Engineer: The target is a YqcC-like domain-containing protein from Vibrio: MTAATKLPLLLQQLEQQMRQCSLWSDVSPSDEALASVEPFAIDSLQPEEWLQWIFIVKINAMMDAQMSLPKGFAIHPYFGEVWKNEADKAELLVTIQSIDEVCA

The starting binder is a nanobody, numbered sequentially along its chain: EVQLVESGGGVVQPGGSLRLSCAASGFTFRYFQMAWYRQAAGIERELIASIGARGRTAYVDSVKGRFTISRDNSENTMYLQMNSLRAEDTGLYYCARFDLLGISPDYWGQGTLVTVSS

Structure prediction before any mutation:
């Protein structure tokens, strides 16, 4: 399967796992928080907020617009560090690693 | 083709001012976070200021209050106003564009040299 066919499935799996960990929110962060210029918005967003409201939103928008997907990004190093002591997030980290591998 | 062209570097005395420009072409400038990096001799490039697509700014502590980053989306140009320059500000100043995820730079200019001589 190509990156274009694997990535939508991985994002669906990621959302499902985030819901299972109570990390998915129906309430968007403020426009101010979303406008951060720091990598991963570390000054204004929790890791799960960046994942839901920046990463997933932008990737879905790119796919919906048939745009070229970003390549060569790596998000697992960040999430691996911030969730390193949280065993209930182990499956999330596996999915995040798969996303990095598909988008390498 | 993405191009970033810096200008405005030069030689200045300590306490002086310079204004750098970065002319951008080959992409829709207003959608991208932009940044200035600086490279002194023997040191890796360092981020000194960034500006989001909507104009939010951030600075490293060493330049806060002295440097002001700005952008003019109608002219596809980013600026760095540098005041109260010090000898340690000497270096090659690079314009950078961040990827759409805002994680890291994906294009660079060739740099403009700033020399602060006592």
């Amino acid at each position: 399967m190509t990156a274009a066919t694997k990535l939508p499935l991985l994002l669906q799996q990621l959302e499902q796992q985030m819901r299972q960990c109570s990390l998915w929110s129906d309430v968007s962060p403020s426009d101010e928080a979303l406008a951060s210029v720091e990598p991963f918005a570390i000054d204004s967003l929790q890791p799960e907020e960046w994942l839901q409201w920046i990463f997933i939103v932008k990737i879905n928008a790119m796919m919906d617009a048939q745009m070229s997907l970003p390549k060569g990004f790596a998000i697992h190093p960040y999430f691996g560090e911030v969730w390193k002591n949280e065993a209930d997030k182990a499956e999330l980290l596996v999915t995040i690693q798969s996303i990095d591998e598909v988008c390498a | 083709e993405v191009q970033l062209v810096e200008s405005g570097g030069g030689v200045v005395q300590p306490g002086g001012s310079l204004r750098l420009s970065c002319a951008a072409s080959g992409f829709t400038f207003r959608y991208f976070q932009m940044a200035w990096y600086r490279q002194a001799a023997g040191i890796e490039r360092e981020l000194i200021a960034s500006i989001g697509a909507r104009g939010r700014t951030a600075y490293v502590d060493s330049v806060k209050g002295r440097f002001t980053i700005s952008r003019d989306n109608s002219e596809n140009t980013m600026y760095l106003q540098m005041n109260s320059l010090r000898a340690e500000d000497t270096g090659l100043y690079y314009c950078a564009r961040f990827d759409l995820l805002g994680i890291s730079p994906d294009y660079w200019g060739q740099g403009t040299l700033v020399t602060v001589s006592s």

Analyst: All structures and binding changes here are computed, not measured, and reflect how a structure prediction model rates each variant's interface.

Engineer: The first design swaps the binder's glycine 102 to arginine, in CDR3. The glycine only grazes target Pro39. What happens?

Analyst: It is a predicted loss, and the binder can no longer be placed reliably. A long, charged side chain may be hard to accommodate where there was none. The start remains the working design.

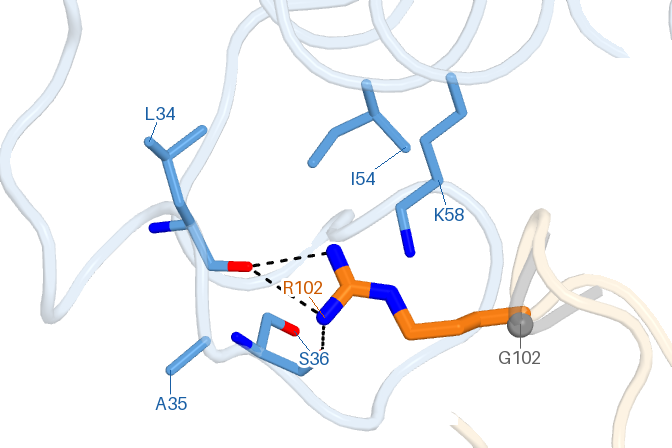
Glycine 102 to arginine, with the old residue gray, the new one orange, and target residues including Ser36, Ile54 and Lys58 blue. Each close-up shows one of several predicted models, with close polar atoms joined by dashes; a bond that most other predictions lack is treated as absent in the text.

Engineer: Next come arginine 56 to lysine in CDR2, with leucine 100 to valine and leucine 101 to phenylalanine in CDR3. What do the old residues touch, and how does the design fare?

Analyst: Arg56 forms a salt bridge with target Asp43, hydrogen-bonds to the Glu32 backbone and rests on Val37. Leu100 meets target Met62 and makes a backbone hydrogen bond to Lys58, while Leu101 lies against target Phe55, Lys58, Pro70 and Phe73.

Together the swaps give a large predicted gain, and all three enter the working design. Lys56 keeps just the salt bridge and Val100 makes only glancing contact, but Phe101 adds target Trp50 and Ile59 to the leucine's partners. The ring probably fills this largely hydrophobic patch better, though this design alone cannot assign the credit.

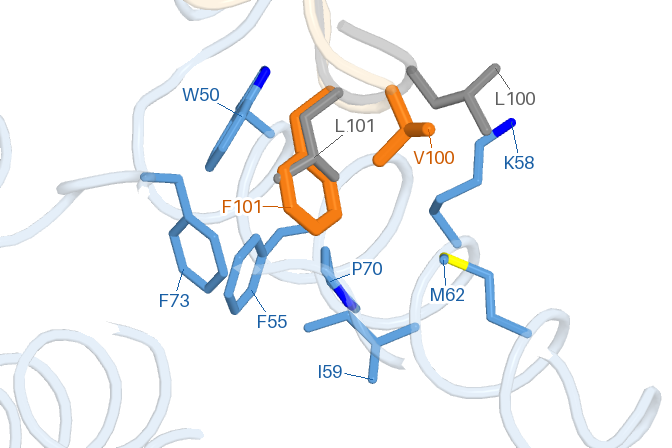
Leucine 101 to phenylalanine and leucine 100 to valine, with target Trp50, Phe55, Lys58, Ile59, Met62, Pro70 and Phe73.

Engineer: What about threonine 57 to leucine, valine 100 to glutamine and isoleucine 103 to phenylalanine? Thr57, in CDR2, brushes target Val37, and Val100 skims target Lys58, Met62 and Pro70. Ile103, in CDR3, sits against target Phe40 and Trp50.

Analyst: This comes out far behind in the prediction, with no dependable binding arrangement. Phenylalanine might crowd position 103, but the swaps cannot be judged separately, and none is kept.

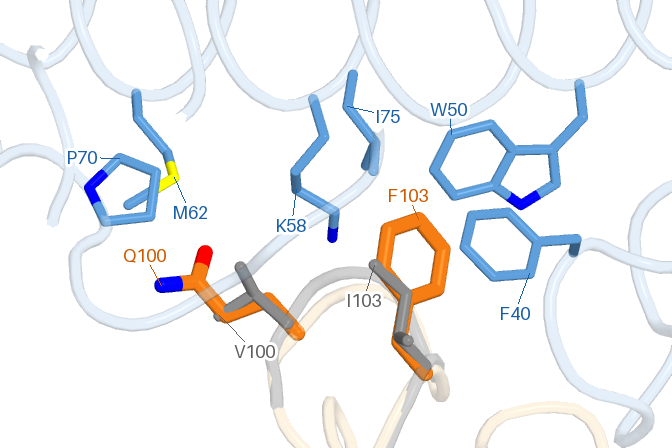
Isoleucine 103 to phenylalanine and valine 100 to glutamine, laid onto the earlier pose, with target Phe40, Trp50, Lys58 and Met62.

Engineer: And isoleucine 103 to threonine alone, at that same contact with target Phe40 and Trp50?

Analyst: That is expected to be a much weaker binder, and its position on the target becomes uncertain. Threonine is branched like isoleucine but smaller and polar, so it probably covers those aromatic rings poorly. Ile103 stays.

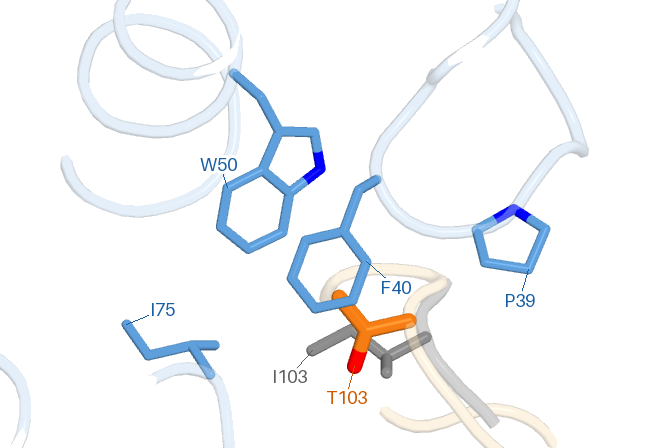
Isoleucine 103 to threonine, with target Pro39, Phe40, Trp50 and Ile75.

Engineer: In CDR1, the binder's Tyr31 has no consistent contact with the target. What does tyrosine 31 to glutamate do?

Analyst: It is predicted to boost binding, so Glu31 joins the working design. The glutamate has no consistent partner either, which leaves the gain unexplained by the contacts.

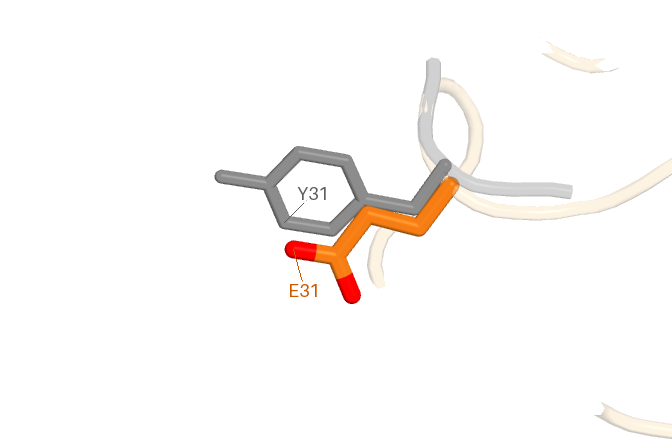
Tyrosine 31 to glutamate, with no target residue close enough to draw.

Engineer: How about isoleucine 103 to leucine, again where the binder meets target Phe40 and Trp50?

Analyst: Predicted binding is about the same, so Ile103 stays. Leucine keeps both aromatic partners and adds target Pro39. Elsewhere, binder Arg54 comes to rest on target Asp31, while binder Ser50 loses target Val37. A greasy side chain of this size seems to serve with either branching pattern.

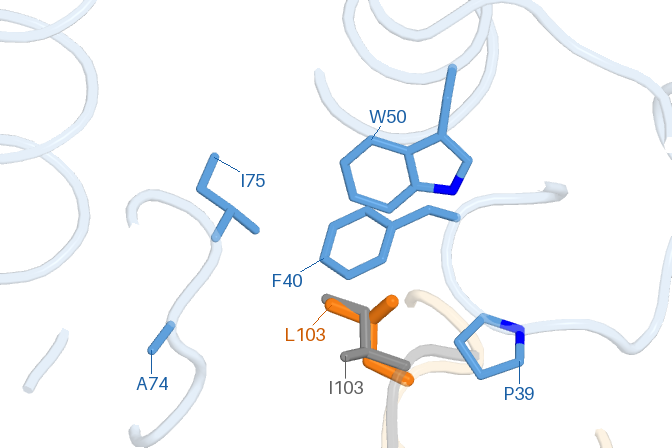
Isoleucine 103 to leucine, with target Pro39, Phe40 and Trp50.

Engineer: The binder's Phe101 nestles among target Trp50, Phe55, Lys58, Ile59, Pro70 and Phe73. What follows from phenylalanine 101 to histidine?

Analyst: A large predicted loss, with no trustworthy placement of the binder. Histidine offers a ring, but a smaller and more polar one, which probably suits these hydrophobic neighbours badly. The swap is dropped.

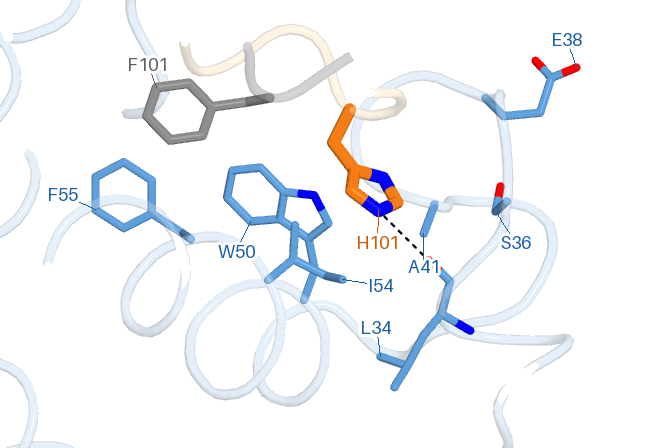
Phenylalanine 101 to histidine, with target residues including Trp50, Ile54 and Phe55.

Engineer: Another design combines phenylalanine 101 to leucine, glycine 102 to threonine and isoleucine 103 to methionine. Phe101 and Ile103 hold the target's aromatic residues, and Gly102 lightly touches target Glu38 and Pro39.

Analyst: The combination is predicted to diminish binding sharply, and the contacts cannot be read with confidence. Changing three consecutive residues may spoil the fit of CDR3, but no single swap can be blamed. The working design stands.

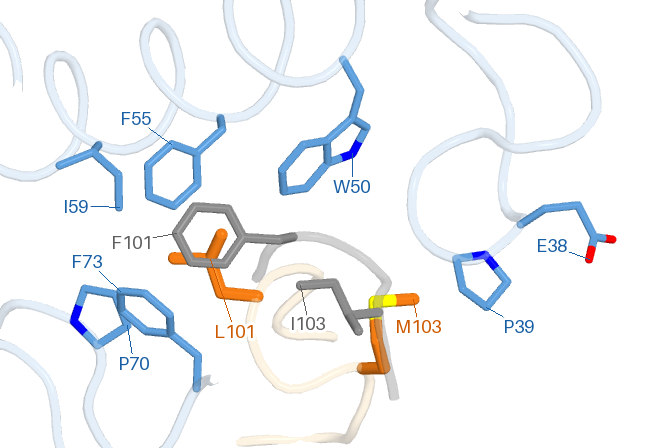
Phenylalanine 101 to leucine and isoleucine 103 to methionine, with target Pro39, Trp50, Phe55 and Phe73.

Engineer: In CDR2, Ser50 leans on Val37, in a loop of the target. How does serine 50 to histidine fare?

Analyst: It comes out behind in the prediction, so serine stays. Histidine keeps the Val37 contact and adds hydrogen bonds to that residue's backbone and to target Glu38. These contacts don't account for the loss, and they show that extra hydrogen bonds need not improve a design.

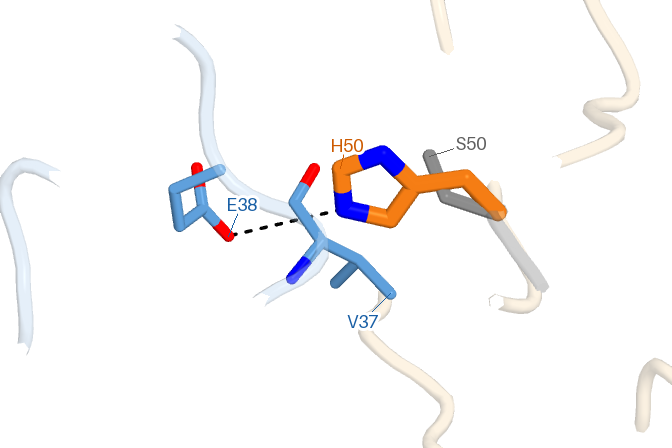
Serine 50 to histidine, with target Val37 and Glu38.

Engineer: In the working design, Val100 rests against target Lys58. What about valine 100 to glutamate?

Analyst: The prediction is essentially level, and valine is retained. Glutamate could in principle pair with the lysine, but it lies against target Met62 and forms no salt bridge. Binder Ser50 also loses target Val37. Position 100 appears to tolerate quite different side chains.

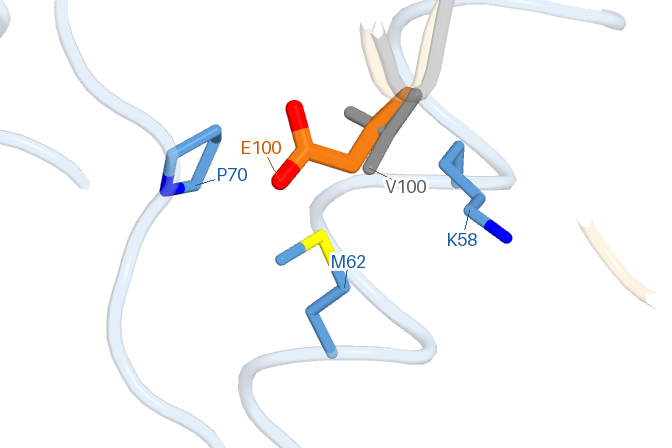
Valine 100 to glutamate, with target Lys58, Met62 and Pro70.

Engineer: And serine 50 to glycine, at the binder's contact with target Val37?

Analyst: The predicted loss is large, and the swap is not kept. Glycine makes no lasting contact with the target. Taken with the histidine result, this suggests that a small side chain fits here, though glycine may also make the binder's backbone too flexible.

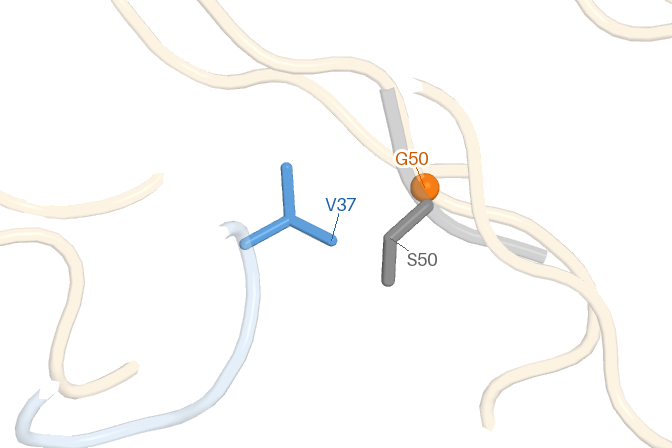
Serine 50 to glycine, with target Val37.

Engineer: Next are isoleucine 51 to leucine and arginine 54 to tryptophan in CDR2, plus isoleucine 103 to valine. Ile51 grazes target Val37, Arg54 hydrogen-bonds to the backbone of target Asp31, and Ile103 meets target Phe40 and Trp50.

Analyst: This is expected to be a weaker binder, so nothing carries forward. Leu51 and Val103 keep the same partners, while Trp54 finds no stable one. The missing hydrogen bond could matter, as could the smaller side chain at 103, but neither is isolated.

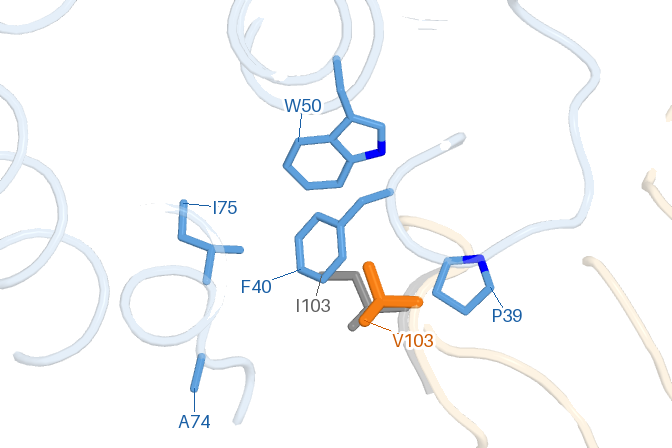
Isoleucine 103 to valine, with target Pro39, Phe40 and Trp50.

Engineer: What does glycine 102 to leucine do, where the binder just brushes target Glu38 and Pro39?

Analyst: It falls far behind in the prediction. Leucine skims target Ser36, Glu38, Pro39 and Phe40 without settling against any. Since arginine also loses here, CDR3 may need glycine's small size or its freedom to adopt unusual backbone angles. Gly102 stays.

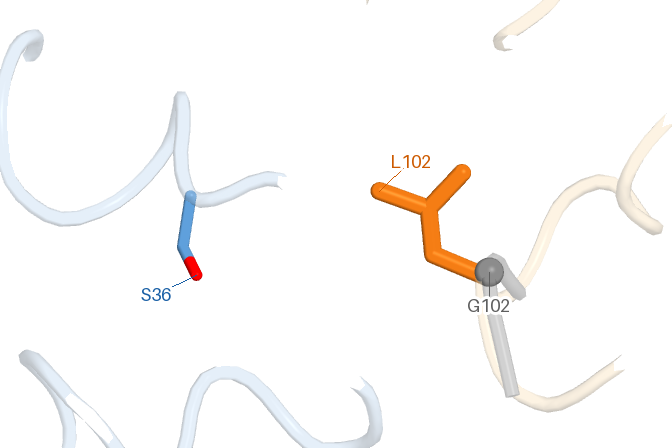
Glycine 102 to leucine, with target Ser36.

Engineer: Gln33, in CDR1, lies against target Val37 and hydrogen-bonds to its backbone. What happens with glutamine 33 to arginine?

Analyst: Binding is predicted to diminish greatly, so glutamine remains. Arginine preserves both interactions, although binder Ser50 loses its hold on Val37. That hardly explains the result, because the same contact disappears in designs that come out level.

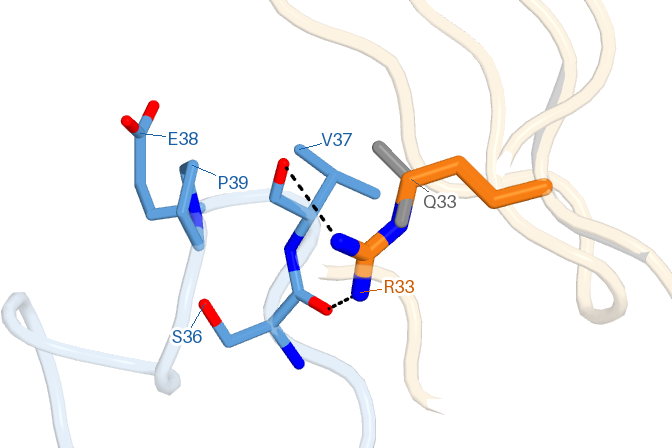
Glutamine 33 to arginine, with target Ser36, Val37, Glu38 and Pro39.

Engineer: What about phenylalanine 101 to leucine by itself, in the target's hydrophobic patch around Trp50, Phe55 and Phe73?

Analyst: That is a predicted loss, and Phe101 stays. Leucine still reaches target Phe55, Lys58 and Phe73 but gives up Trp50, Ile59 and Pro70. Binder Val100 picks up target Met62 and Pro70, and binder Ser50 slips off target Val37. This isolates one swap from the earlier three-swap gain and suggests that the ring's broader reach contributes to it.

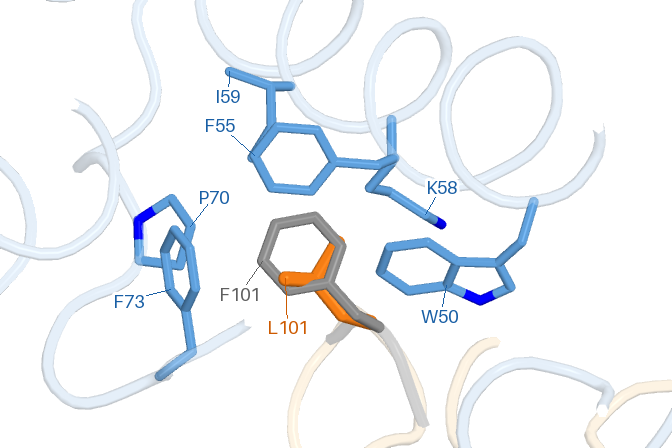
Phenylalanine 101 to leucine, with target Trp50, Phe55, Lys58, Ile59, Pro70 and Phe73.

Engineer: Now take glutamine 33 to arginine, lysine 56 to arginine and phenylalanine 101 to leucine together. The old residues engage the target's Val37, Asp43 and hydrophobic patch, respectively.

Analyst: The design is expected to be a far weaker binder, with no reliable docked position, and is set aside. The swaps at 33 and 101 each lose alone, so this says little about arginine at 56.

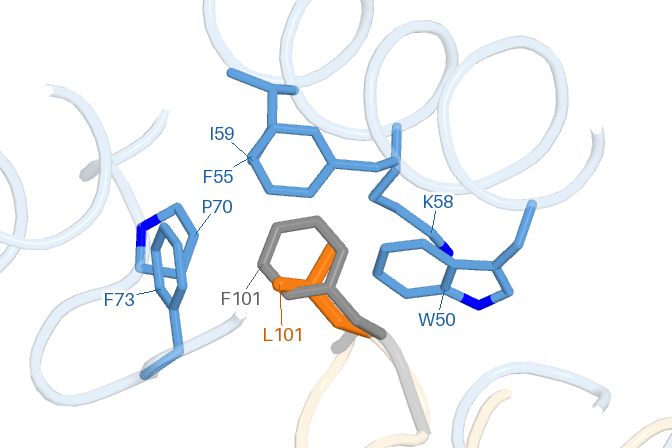
Phenylalanine 101 to leucine in the combined design, with target Trp50, Phe55, Ile59 and Phe73.

Engineer: How does phenylalanine 101 to tryptophan fare in that same hydrophobic patch?

Analyst: It comes out behind in the prediction, so phenylalanine is kept. Tryptophan touches all the same target residues. Binder Val100 gains a backbone hydrogen bond to target Lys58 and contact with Pro70, while binder Ser50 loses target Val37. The contacts offer no clear cause, but the larger ring may fit less comfortably.

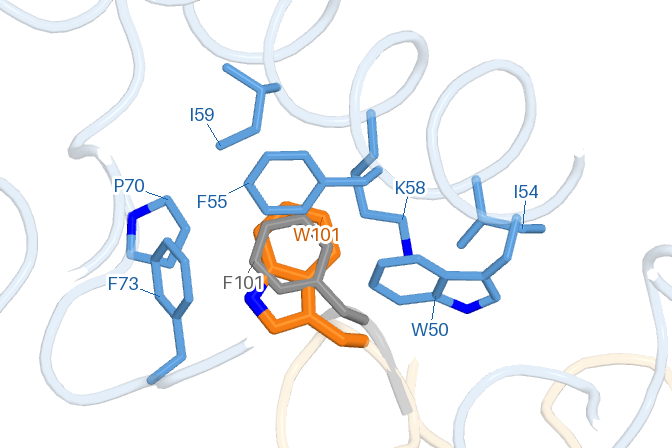
Phenylalanine 101 to tryptophan, with target Trp50, Ile54, Phe55, Lys58 and Phe73.

Engineer: What of serine 50 to methionine, phenylalanine 101 to aspartate and isoleucine 103 to valine? Ser50 touches target Val37, Phe101 occupies the hydrophobic patch, and Ile103 covers target Phe40 and Trp50.

Analyst: They bring a large predicted loss, and the binder sits differently. Met50 meets target Pro39 and Phe40, Asp101 forms a salt bridge with target Lys58, and Val103 moves to target Phe55 and Lys58. A charge pair probably cannot replace the ring's hydrophobic contacts, though any of the swaps may contribute. None is adopted.

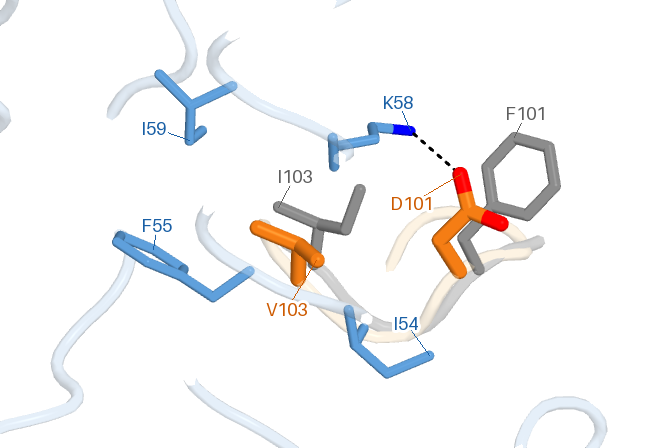
Phenylalanine 101 to aspartate and isoleucine 103 to valine, with the old binder laid onto the new pose beside target Ile54, Phe55, Lys58 and Ile59.

Engineer: Gly52, in CDR2, makes faint contact with target Val37. What does glycine 52 to valine do?

Analyst: It is predicted to diminish binding substantially, so glycine stays. Binder Val52 and Ala58 now press on target Val37, while binder Gln33 and Ser50 no longer pack against it. The added bulk seems to displace Val37 from its former seat.

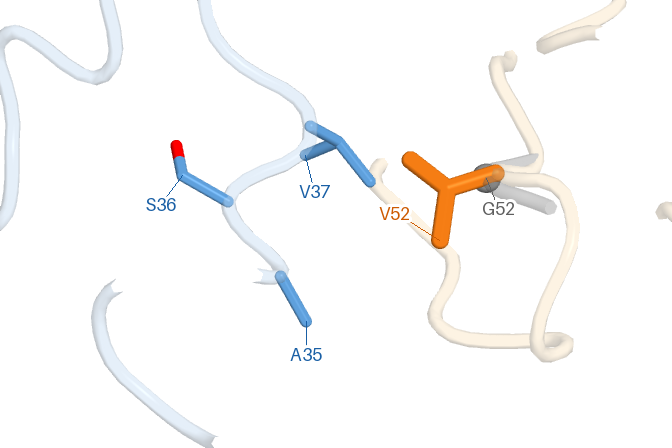
Glycine 52 to valine, with target Ala35, Ser36 and Val37.

Engineer: Which design is best overall?

Analyst: The one carrying tyrosine 31 to glutamate, arginine 56 to lysine, leucine 100 to valine and leucine 101 to phenylalanine. It is expected to be a much stronger binder than the start, and its interface is predicted with confidence: EVQLVESGGGVVQPGGSLRLSCAASGFTFREFQMAWYRQAAGIERELIASIGARGKTAYVDSVKGRFTISRDNSENTMYLQMNSLRAEDTGLYYCARFDVFGISPDYWGQGTLVTVSS

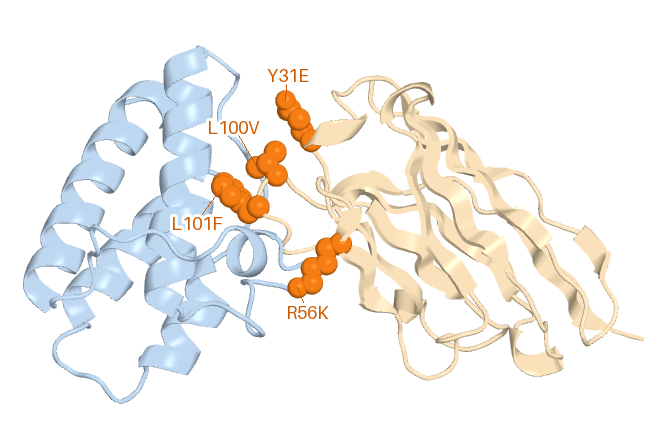
The whole final complex, with the target pale blue, the binder pale orange, and side chains that differ from the start as orange spheres.

Engineer: So what does this target want from a binder?

Analyst: The predictions favor a hydrophobic CDR3 with closely matched side chains. At binder position 101, phenylalanine spans the target's Trp50, Phe55, Lys58, Ile59, Pro70 and Phe73, doing better than leucine or tryptophan and far better than histidine. At 103, isoleucine or leucine suits target Phe40 and Trp50, and glycine is preferred at 102. Position 100 accepts valine or glutamate.

Around target Val37, they favor binder Gln33 for its backbone hydrogen bond and packing, with the small Ser50 and Gly52 alongside. Binder Lys56 pairs with target Asp43, and binder Arg54 bonds to the backbone of target Asp31, although neither is tested alone. Glutamate at binder position 31 helps for reasons the contacts do not reveal.

The predictions argue against polar side chains at binder positions 101 and 103, added bulk at 52 or 102, arginine at 33, and either glycine or histidine at 50. They appear to reward a close fit at the hydrophobic patch and around target Val37 more than additional contacts.